# Fitting a minibinder to an AbiEi family antitoxin

How can a small protein cover greasy side chains when acidic ones lie right beside them? Leucines and prolines are readily buried, but a carboxylate shielded from water needs a polar partner. This site on a type IV toxin-antitoxin system AbiEi family antitoxin from Microbacteriaceae presents both kinds of surface to a 65-residue helical minibinder.

Target sequence: MTAVLSPSRLASLLDDDDLPMAELCAARLDGELFGIGEGFAPVDQAETALLRALSVARLAGGRLIAERATAAWILGASATVPERHQFCAPLSARSRPAYPARVAVREVVIGPADCTELGGVRVTTELRTILDLVRFSEPFDERAAAMVSALADIGGLDRAHIRQVALARRNLPNKRLALRRLAFALGT

Starting binder sequence: MTEEEFEEEEIKEFDKKIIKILKKLLKRFKKRLEEVKANSGNPKAIEQLEEMIAFAKMLLKEYES

Predicted complex (target, then binder):
Amino acid sequence: MTAVLSPSRLASLLDDDDLPMAELCAARLDGELFGIGEGFAPVDQAETALLRALSVARLAGGRLIAERATAAWILGASATVPERHQFCAPLSARSRPAYPARVAVREVVIGPADCTELGGVRVTTELRTILDLVRFSEPFDERAAAMVSALADIGGLDRAHIRQVALARRNLPNKRLALRRLAFALGT
Amino acid sequence: MTEEEFEEEEIKEFDKKIIKILKKLLKRFKKRLEEVKANSGNPKAIEQLEEMIAFAKMLLKEYES
């Protein structure tokens, strides 16, 4: 099989690059579409991790990685979409966000093992998201703790394993604080 | 079933729903075009509707290919 294939169409929300905004809004008012993030989806589409990832695809711009509260929301660990989405980028790929009022971007040490992909959007794994939340949430409140607990369940992660990974990280700023937060959230 | 297989199926189902909506919108645009032609015949409105119909057809081809 040597034929050159067209690229597979990646799933995407409908937006004003596809149809005029007036027609998208009319379809929404007719009960055929609903708005999510930067686009529109069919009303009979369940809000899944895929759909939540697609809703931030424009903000991610094909290069940013959803992290912390945004990753938790995409993965289903939070019912509340973040007010300002949280992304990261590898240190070698530093760039300014296209939407600085709507996104926060950190430059981090991150590799492929720390990421998963949903509909072309990279998202930190449940384990990486837990570690980032316990290190960097301000404040680390009941909502953040609930996200950590839910991520552990969603990822099927052994709580002892999460602790061992956190202990094994060298040069982890605030390691002691992170371990205390982890114990609080996971009851260990 | 693998995580990749689950995502592929979810994308296929999402695309089917998009195709259904695009077909519905295309039908609505064509009806609206015929109404404009029959009533006012406003050339700007006709041009805009024809452009929307062409674009919706192109999108539909992309999803169905």
């Amino acid at each position: 099989m040597t034929a050159v294939l067209s690229p597979s169409r990646l799933a995407s929300l409908l937006d004003d690059d596809d149809l005029p905004m007036a027609e998208l809004c009319a379809a929404r008012l007719d009960g055929e579409l609903f708005g999510i993030g930067e686009g529109f989806a069919p009303v009979d589409q369940a809000e899944t991790a895929l759909l939540r990832a697609l809703s931030v695809a424009r903000l991610a711009g094909g290069r940013l990685i959803a992290e912390r509260a945004t990753a938790a929301w995409i993965l289903g660990a939070s019912a509340t979409v973040p007010e300002r989405h949280q992304f990261c980028a590898p240190l070698s790929a530093r760039s300014r966000p296209a939407y600085p009022a709507r996104v926060a971007v950190r430059e981090v040490v991150i590799g492929p093992a720390d990421c998963t992909e949903l509909g072309g959007v990279r998202v930190t794994t449940e384990l990486r998201t837990i570690l980032d939340l316990v290190r960097f949430s301000e404040p680390f409140d009941e909502r953040a703790a609930a996200m950590v607990s839910a991520l552990a369940d969603i990822g099927g992660l052994d709580r002892a394993h999460i602790r061992q990974v956190a202990l094994a990280r060298r040069n982890l700023p605030n390691k002691r604080l992170a371990l205390r937060r982890l114990a609080f959230a996971l009851g260990t | 079933m693998t995580e990749e297989e689950f995502e592929e199926e979810e994308i296929k189902e999402f695309d089917k729903k998009i195709i259904k909506i695009l077909k519905k919108l295309l039908k609505r645009f064509k009806k609206r075009l015929e109404e404009v032609k029959a009533n006012s015949g406003n050339p700007k409105a006709i041009e805009q509707l024809e452009e929307m119909i062409a674009f919706a057809k192109m999108l539909l081809k992309e999803y169905e290919s």

All structures and binding effects here are computed, and none is measured. Each mutant is made from and compared with the parent, meaning the best design so far. Edits always refer to binder residues.

## Phe29Ala + Glu62Gln

Q: Binder Phe29, in helix 1, rests on target Leu19 and Glu23, while binder Glu62, in helix 2, grazes target Arg9. Is Phe29Ala + Glu62Gln predicted to be the better binder?

A: No, it is predicted worse, and the parent stays. No reliable bound arrangement emerges. Removing the ring may leave a gap, but the two edits cannot be separated.

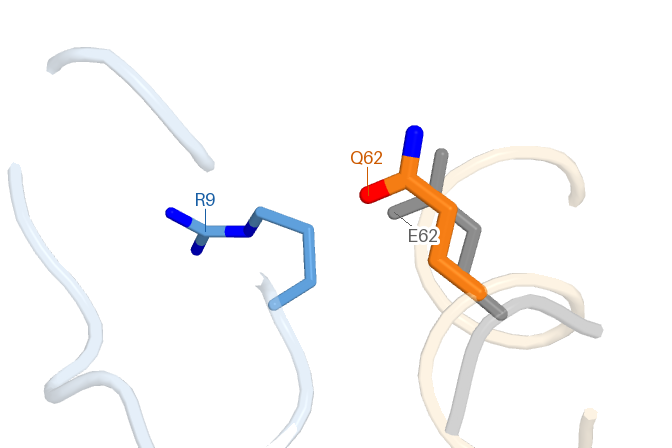
Glu62Gln beside target Arg9, with the old side chain gray, the new one orange and the target residue blue. Only one of the repeated predictions is pictured each time, with dashes for its possible hydrogen bonds; some don't hold up in repeat predictions, and the text doesn't count them.

## Phe55Met + Glu62Arg

Q: Binder Phe55, in helix 2, lies against target Asp17 and Asp18, and binder Glu62 brushes target Arg9. Does Phe55Met + Glu62Arg make the binder stick better?

A: Yes, predicted binding improves, and this mutant becomes the parent. Met55 meets target Pro20, and Arg62 forms a salt bridge with target Asp18. Binder Phe14 also gains target Pro42, and binder Leu59 gains target Leu19. Better nonpolar packing, the new charge pair or both could be responsible.

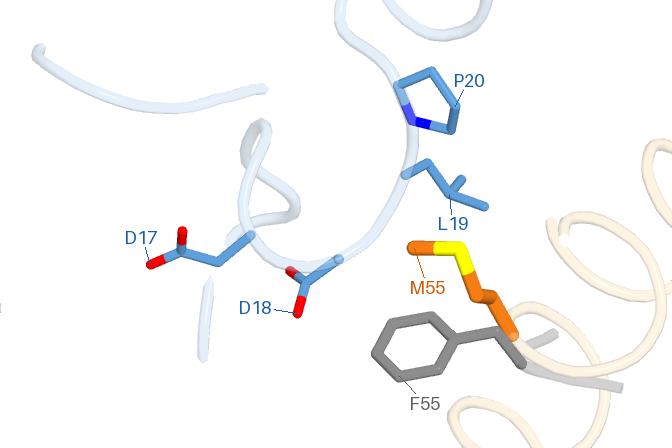
Phe55Met with target Asp17, Asp18, Leu19 and Pro20.

## Ile11Ser

Q: Binder Ile11, in helix 1, sits against target Ala11. Does Ile11Ser hurt or help binding?

A: It hurts in the prediction and is dropped. Serine only skims target Ala11 and Leu50. The small polar side chain probably gives up useful hydrophobic packing, despite new contacts from binder Glu7 to target Leu118 and from binder Asp15 to target Arg9.

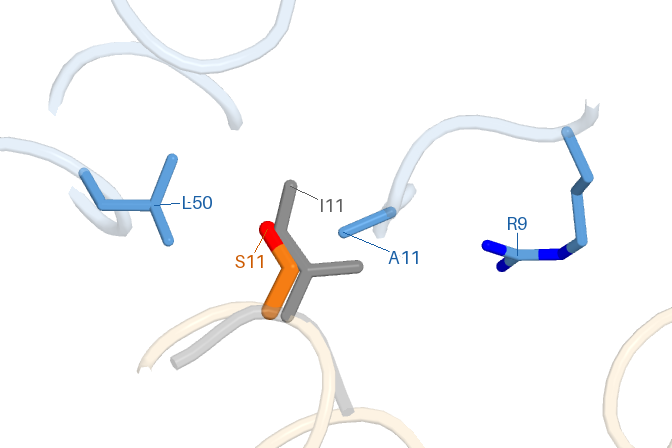
Ile11Ser with target Arg9, Ala11 and Leu50.

## Phe14Lys + Leu25Met

Q: In helix 1, binder Phe14 nestles among target Ala11, Ser12, Leu13, Pro42, Gln45 and Leu51, while binder Leu25 just reaches target Leu19 and Glu32. Will the target be bound less tightly after Phe14Lys + Leu25Met?

A: Yes, far less tightly by prediction, so the parent stays. The mutant cannot be placed with confidence. Burying a charge near leucines is a plausible cost, though Leu25Met may contribute.

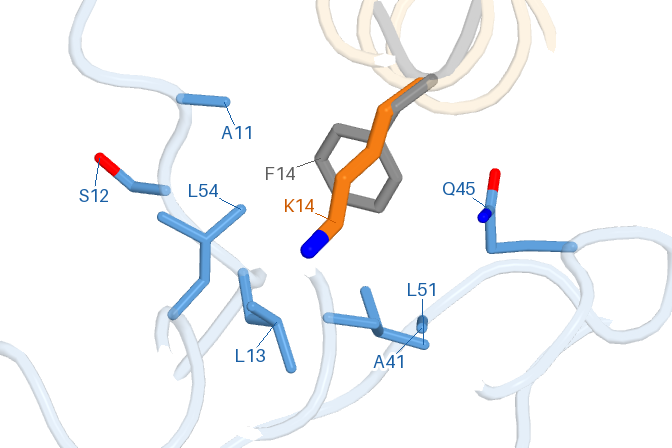
Phe14Lys laid onto the parent's pose, with target residues including Leu13, Gln45 and Leu51.

## Glu3Tyr + Ile21Val + Met52Tyr

Q: In helix 1, binder Glu3 has no lasting target contact, and binder Ile21 touches target Leu33 and Pro42. In helix 2, binder Met52 covers target Pro20 and Glu23. Does Glu3Tyr + Ile21Val + Met52Tyr enhance binding?

A: Yes, it enhances modelled binding, and all three edits carry forward. Val21 and Tyr52 keep the same partners, while Tyr3 finds none. Aromatic rings often stack well on proline, but the contacts neither explain the gain nor single out an edit.

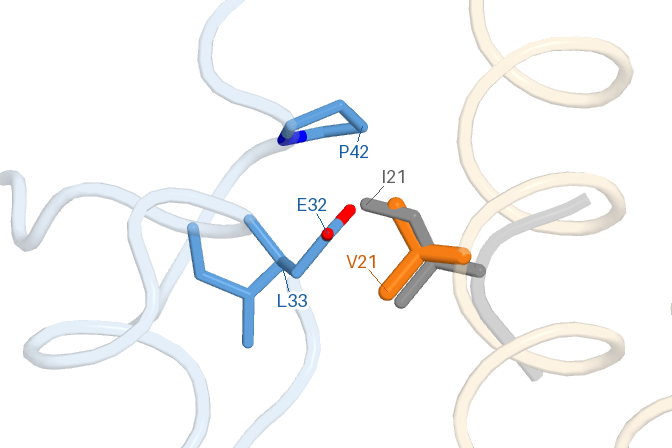
Ile21Val with target Glu32, Leu33 and Pro42.

## Lys20Gly + Leu59Ile

Q: Binder Lys20, in helix 1, grazes target Asp44, and binder Leu59, in helix 2, leans on target Asp18 and Leu19. Would Lys20Gly + Leu59Ile hurt binding?

A: Yes, it is predicted to hurt, and the parent stays. Gly20 makes no steady contact, and Ile59 keeps only target Asp18. Binder Tyr63 loses its hydrogen bond to the target Ser12 backbone, and binder Glu7 leaves target Leu50. Glycine may loosen the helix, or isoleucine's branching may fit less well.

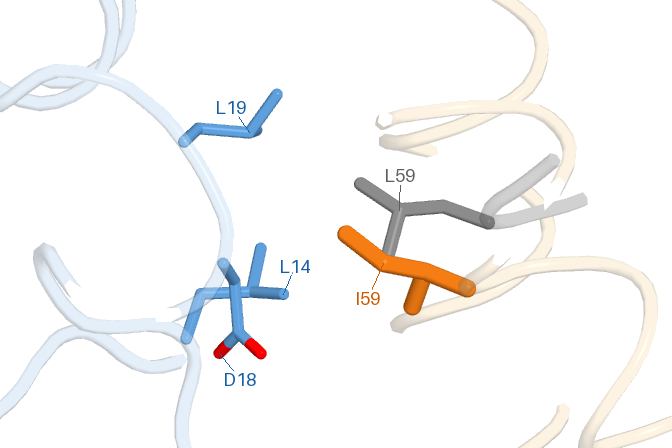
Leu59Ile with target Leu14, Asp18 and Leu19.

## Phe14Thr + Val21Gln

Q: Binder Phe14 contacts target Ser12, Leu13, Pro42, Gln45 and Leu51, and binder Val21 meets target Leu33 and Pro42. Is Phe14Thr + Val21Gln predicted to be the better binder?

A: No, it is predicted far worse and is set aside. The binder docks differently, with Thr14 lacking a stable partner and Gln21 against target Leu54 and Gly119. Making both positions polar probably removes the greasy face that favors the parent's placement.

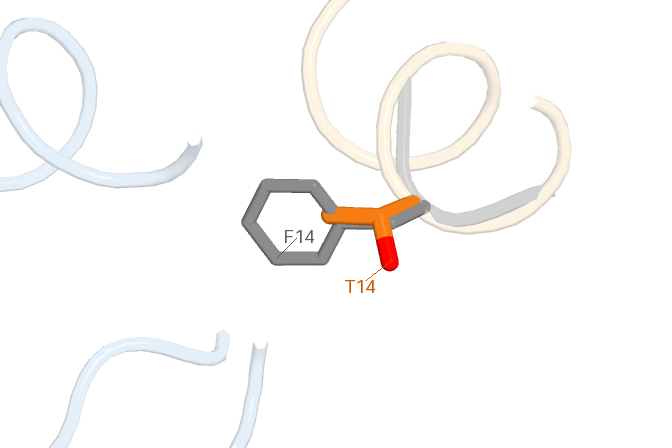
Phe14Thr, with the parent binder laid onto the mutant's pose.

## Ile11Val + Phe14Glu + Val21Gly

Q: Binder Ile11 touches target Ala11, binder Phe14 lies by target Leu13 and Leu51, and binder Val21 covers target Leu33 and Pro42. Does Ile11Val + Phe14Glu + Val21Gly make the binder stick better?

A: No, computed binding is much worse, and the parent stays. No dependable complex forms in the model. Together, the edits strip nonpolar surface from helix 1 and bring an acid toward leucines, which likely explains the loss.

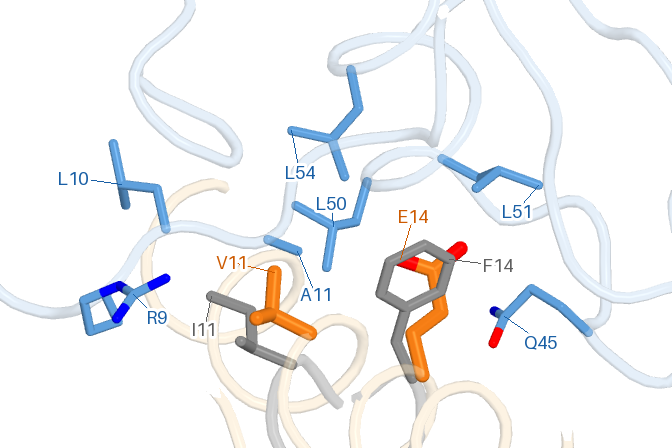
Phe14Glu and Ile11Val laid onto the parent's pose, with target residues including Ala11, Gln45, Leu50 and Leu51.

## Lys17Thr + Tyr52His

Q: Binder Lys17, in helix 1, lies along target Pro42, Asp44 and Gln45, hydrogen bonding to Gln45 and the Asp44 backbone. Binder Tyr52 covers target Pro20 and Glu23. Does Lys17Thr + Tyr52His hurt or help?

A: It hurts greatly in the prediction, and neither edit is kept. Thr17 still bonds to target Gln45 but loses the backbone bond. His52 keeps its partners and adds a hydrogen bond to target Glu23, while binder Glu7, Phe14 and Leu59 each lose some packing. Threonine may be too short, though histidine could share the blame.

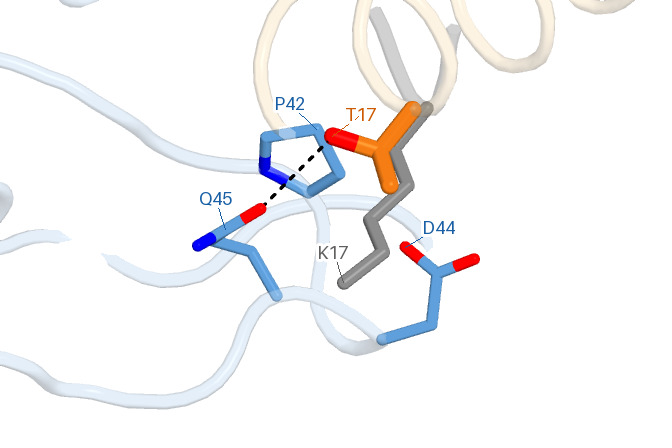
Lys17Thr with target Pro42, Asp44 and Gln45.

## Glu10Val + Arg28Leu + Arg32Met

Q: In helix 1, binder Glu10 hydrogen bonds to target Thr48 and touches target Leu50. Salt bridges join binder Arg28 to target Asp30 and Glu32, and binder Arg32 to target Glu23. Will the target be bound less tightly after Glu10Val + Arg28Leu + Arg32Met?

A: Yes, far weaker binding is expected, so the parent stays. The mutant's placement is uncertain. These nonpolar side chains cannot replace the polar bonds, which probably leaves the target's acids without partners.

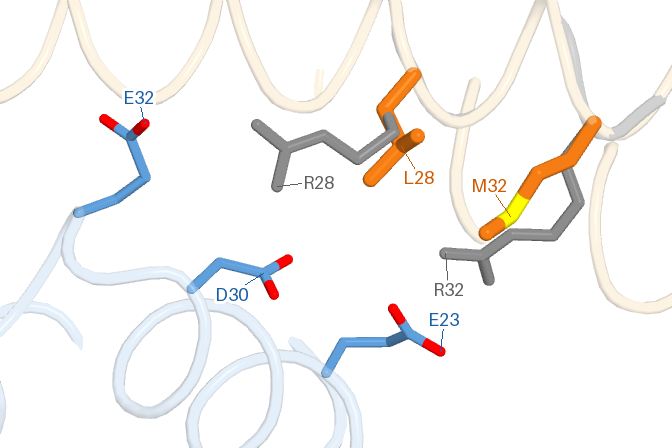
Arg32Met and Arg28Leu laid onto the parent's pose, with target Glu23, Asp30 and Glu32.

## Leu22Phe + Tyr52Glu + Ser65Pro

Q: Binder Leu22, in helix 1, brushes target Leu19, and binder Tyr52 rests on target Pro20 and Glu23. The binder's terminal Ser65 has no steady contact. Does Leu22Phe + Tyr52Glu + Ser65Pro enhance binding?

A: No, it sharply reduces predicted binding and is dropped. There is no trustworthy structure to inspect. Repulsion between Glu52 and target Glu23 is one possible cause, and crowding by Phe22 is another.

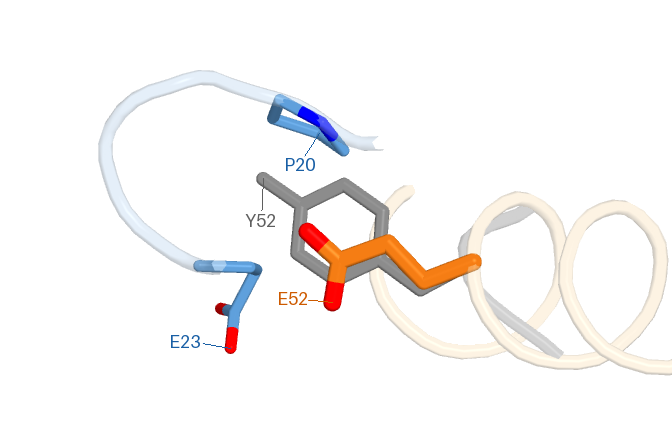
Tyr52Glu with target Pro20 and Glu23.

## Lys17Asn

Q: Binder Lys17 stretches across target Pro42 to bond with target Gln45 and the target Asp44 backbone. Would Lys17Asn hurt binding?

A: Yes, it is predicted to hurt, and the parent stays. Asn17 keeps target Pro42 and the Gln45 bond but no longer reaches target Asp44. Binder Arg28 also loses its bridge to target Glu32. This isolated edit suggests that lysine's length and charged tip matter here.

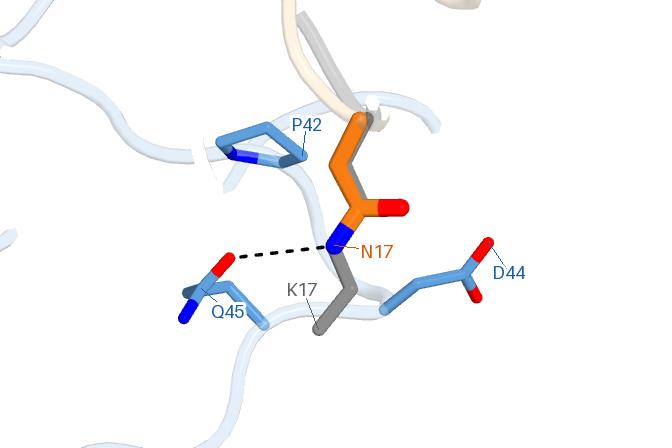
Lys17Asn with target Pro42, Asp44 and Gln45.

## Lys24Val + Arg32Glu

Q: In helix 1, binder Lys24 forms a salt bridge with target Glu32, as binder Arg32 does with target Glu23. Is Lys24Val + Arg32Glu predicted to be the better binder?

A: No, it is predicted far worse and is not kept. Neither new residue holds a target contact, the binder shifts, and its Met55 leaves target Pro20. Removing one positive charge and reversing another likely weakens attraction to this acidic surface.

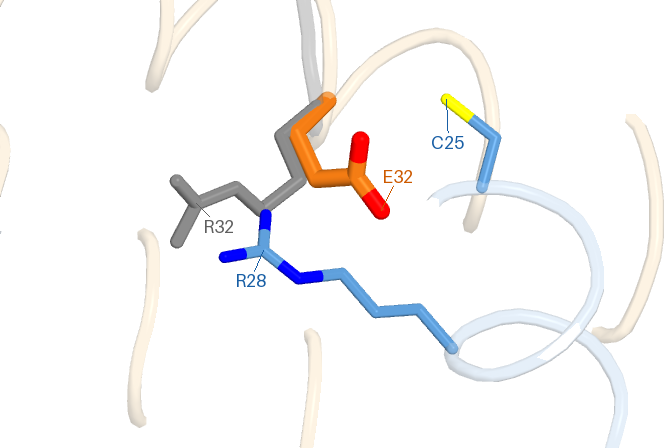
Arg32Glu with target Cys25 and target Arg28, the parent binder laid onto the mutant's pose.

## Phe6Glu + Arg28Lys

Q: Binder Phe6, in helix 1, has no regular target partner, while binder Arg28 bridges to target Asp30 and Glu32. Does Phe6Glu + Arg28Lys make the binder stick better?

A: No, predicted binding stays roughly where it was, and the parent is retained. Lys28 bridges only to target Asp30. Target Leu50 trades binder Glu7 for binder Ile11, and binder Phe14 gains target Leu54. Keeping a positive charge at position 28 may be enough.

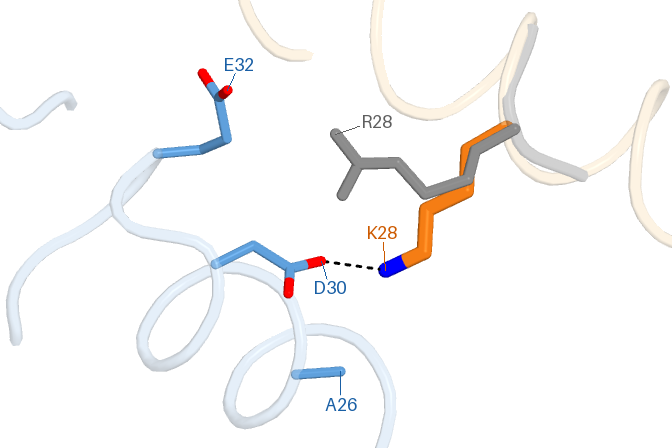
Arg28Lys with target Ala26, Asp30 and Glu32.

## Ile18Arg + Lys24Tyr + Arg62Tyr

Q: Binder Ile18, in helix 1, presses on target Leu14 and Pro42. Binder Lys24 pairs with target Glu32, and binder Arg62 pairs with target Asp18 near the like-charged target Arg9. Does Ile18Arg + Lys24Tyr + Arg62Tyr hurt or help?

A: It hurts modelled binding severely, and the parent stays. No convincing docking is found. A charge in a greasy patch and the removal of salt-bridging groups could both contribute.

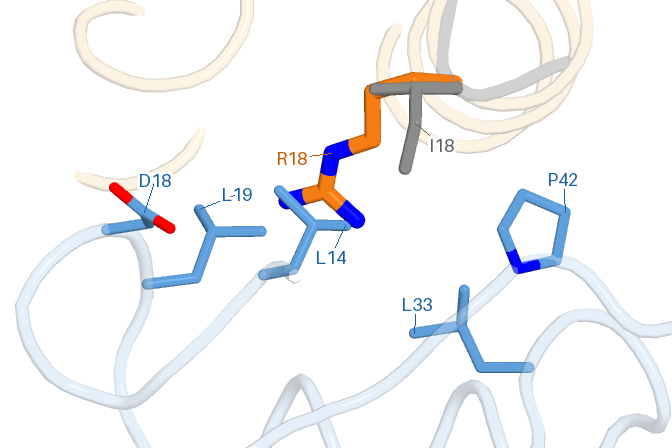
Ile18Arg laid onto the parent's pose, with target residues including Leu14, Leu19, Leu33 and Pro42.

## Lys17Met + Phe29Met

Q: Binder Lys17 touches target Pro42 and bonds to target Asp44 and Gln45, while binder Phe29 lies on target Glu23. Will the target be bound less tightly after Lys17Met + Phe29Met?

A: Yes, much less tightly by prediction, so both edits are dropped. The methionines keep the same neighbors, but Met17 makes no hydrogen bonds. Binder Glu7 and Glu10 lose some packing, while binder Leu25 gains target Ala27. Losing lysine's amine is a likely cost, consistent with the threonine and asparagine mutants, though Phe29Met may add to it.

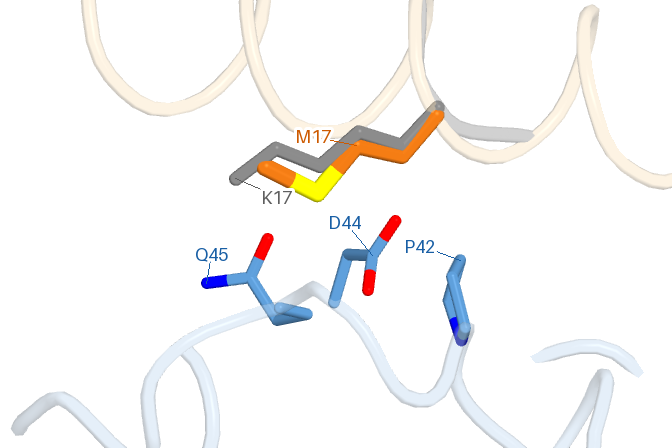
Lys17Met with target Pro42, Asp44 and Gln45.

## Phe14Ile

Q: Binder Phe14 sits among target Ser12, Leu13, Pro42, Gln45 and Leu51. Does Phe14Ile enhance binding?

A: Yes, it enhances predicted binding and is kept. Ile14 itself touches only target Gln45, but binder Ile11, Ile18 and Tyr63 gain target Leu50, Leu13 and Leu14, respectively. Binder Glu10 loses target Thr48, and binder Met55 loses target Leu19. A smaller side chain that stays hydrophobic, unlike lysine, threonine or glutamate, may let other residues settle closer.

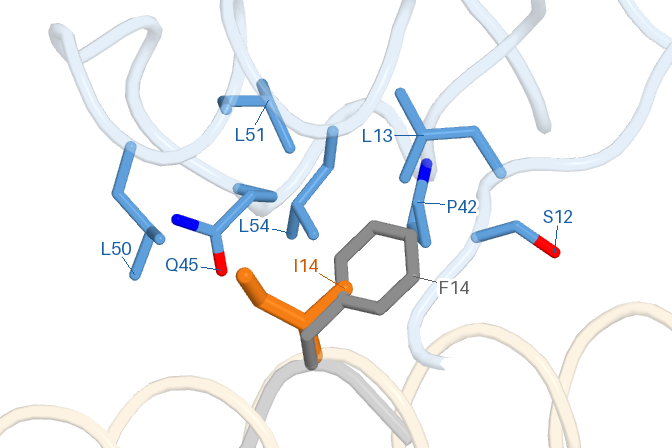
Phe14Ile with target residues including Leu13, Pro42, Gln45 and Leu51.

## The final design

The best design carries Glu3Tyr + Phe14Ile + Ile21Val + Met52Tyr + Phe55Met + Glu62Arg. It is predicted to bind far better than the starting binder, with a confidently modelled interface.

Final binder sequence: MTYEEFEEEEIKEIDKKIIKVLKKLLKRFKKRLEEVKANSGNPKAIEQLEEYIAMAKMLLKRYES

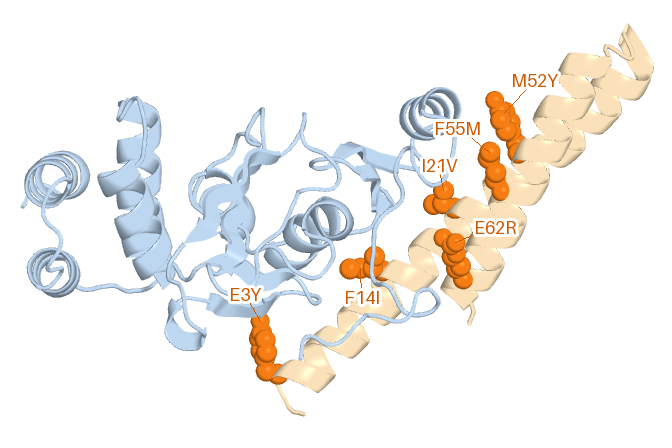
The final complex, with the target pale blue, the binder pale orange and side chains that differ from the start as orange spheres.

## What this target wants from a binder

The predictions favor a hydrophobic stripe at binder positions 11, 14, 18 and 21, facing the target's leucines and Pro42. Single edits support isoleucine at 11 and 14, whereas the evidence for binder Ile18 and Val21 comes from combined edits.

Beside that stripe, they favor positive side chains. Binder Lys17 reaches target Gln45 and the target Asp44 backbone, binder Lys24 pairs with target Glu32, and arginine or lysine at binder position 28 pairs with target Asp30. Binder Arg32, Met55 and Arg62 remain in the sequence but make no steady contacts in the final model, so their roles are less certain.

On helix 2, the favored design sets Tyr52 on target Pro20 and Glu23, Leu59 on target Asp18 and Leu19, and Tyr63 on target Ser12 and Leu14. Binder Phe29 also covers target Glu23 from helix 1.

The predictions argue against polar or charged residues in the hydrophobic stripe and against replacing binder Lys17. On the evidence of combined edits, they also disfavor removing positive charges that face the target's acids, or placing an acid opposite target Glu23.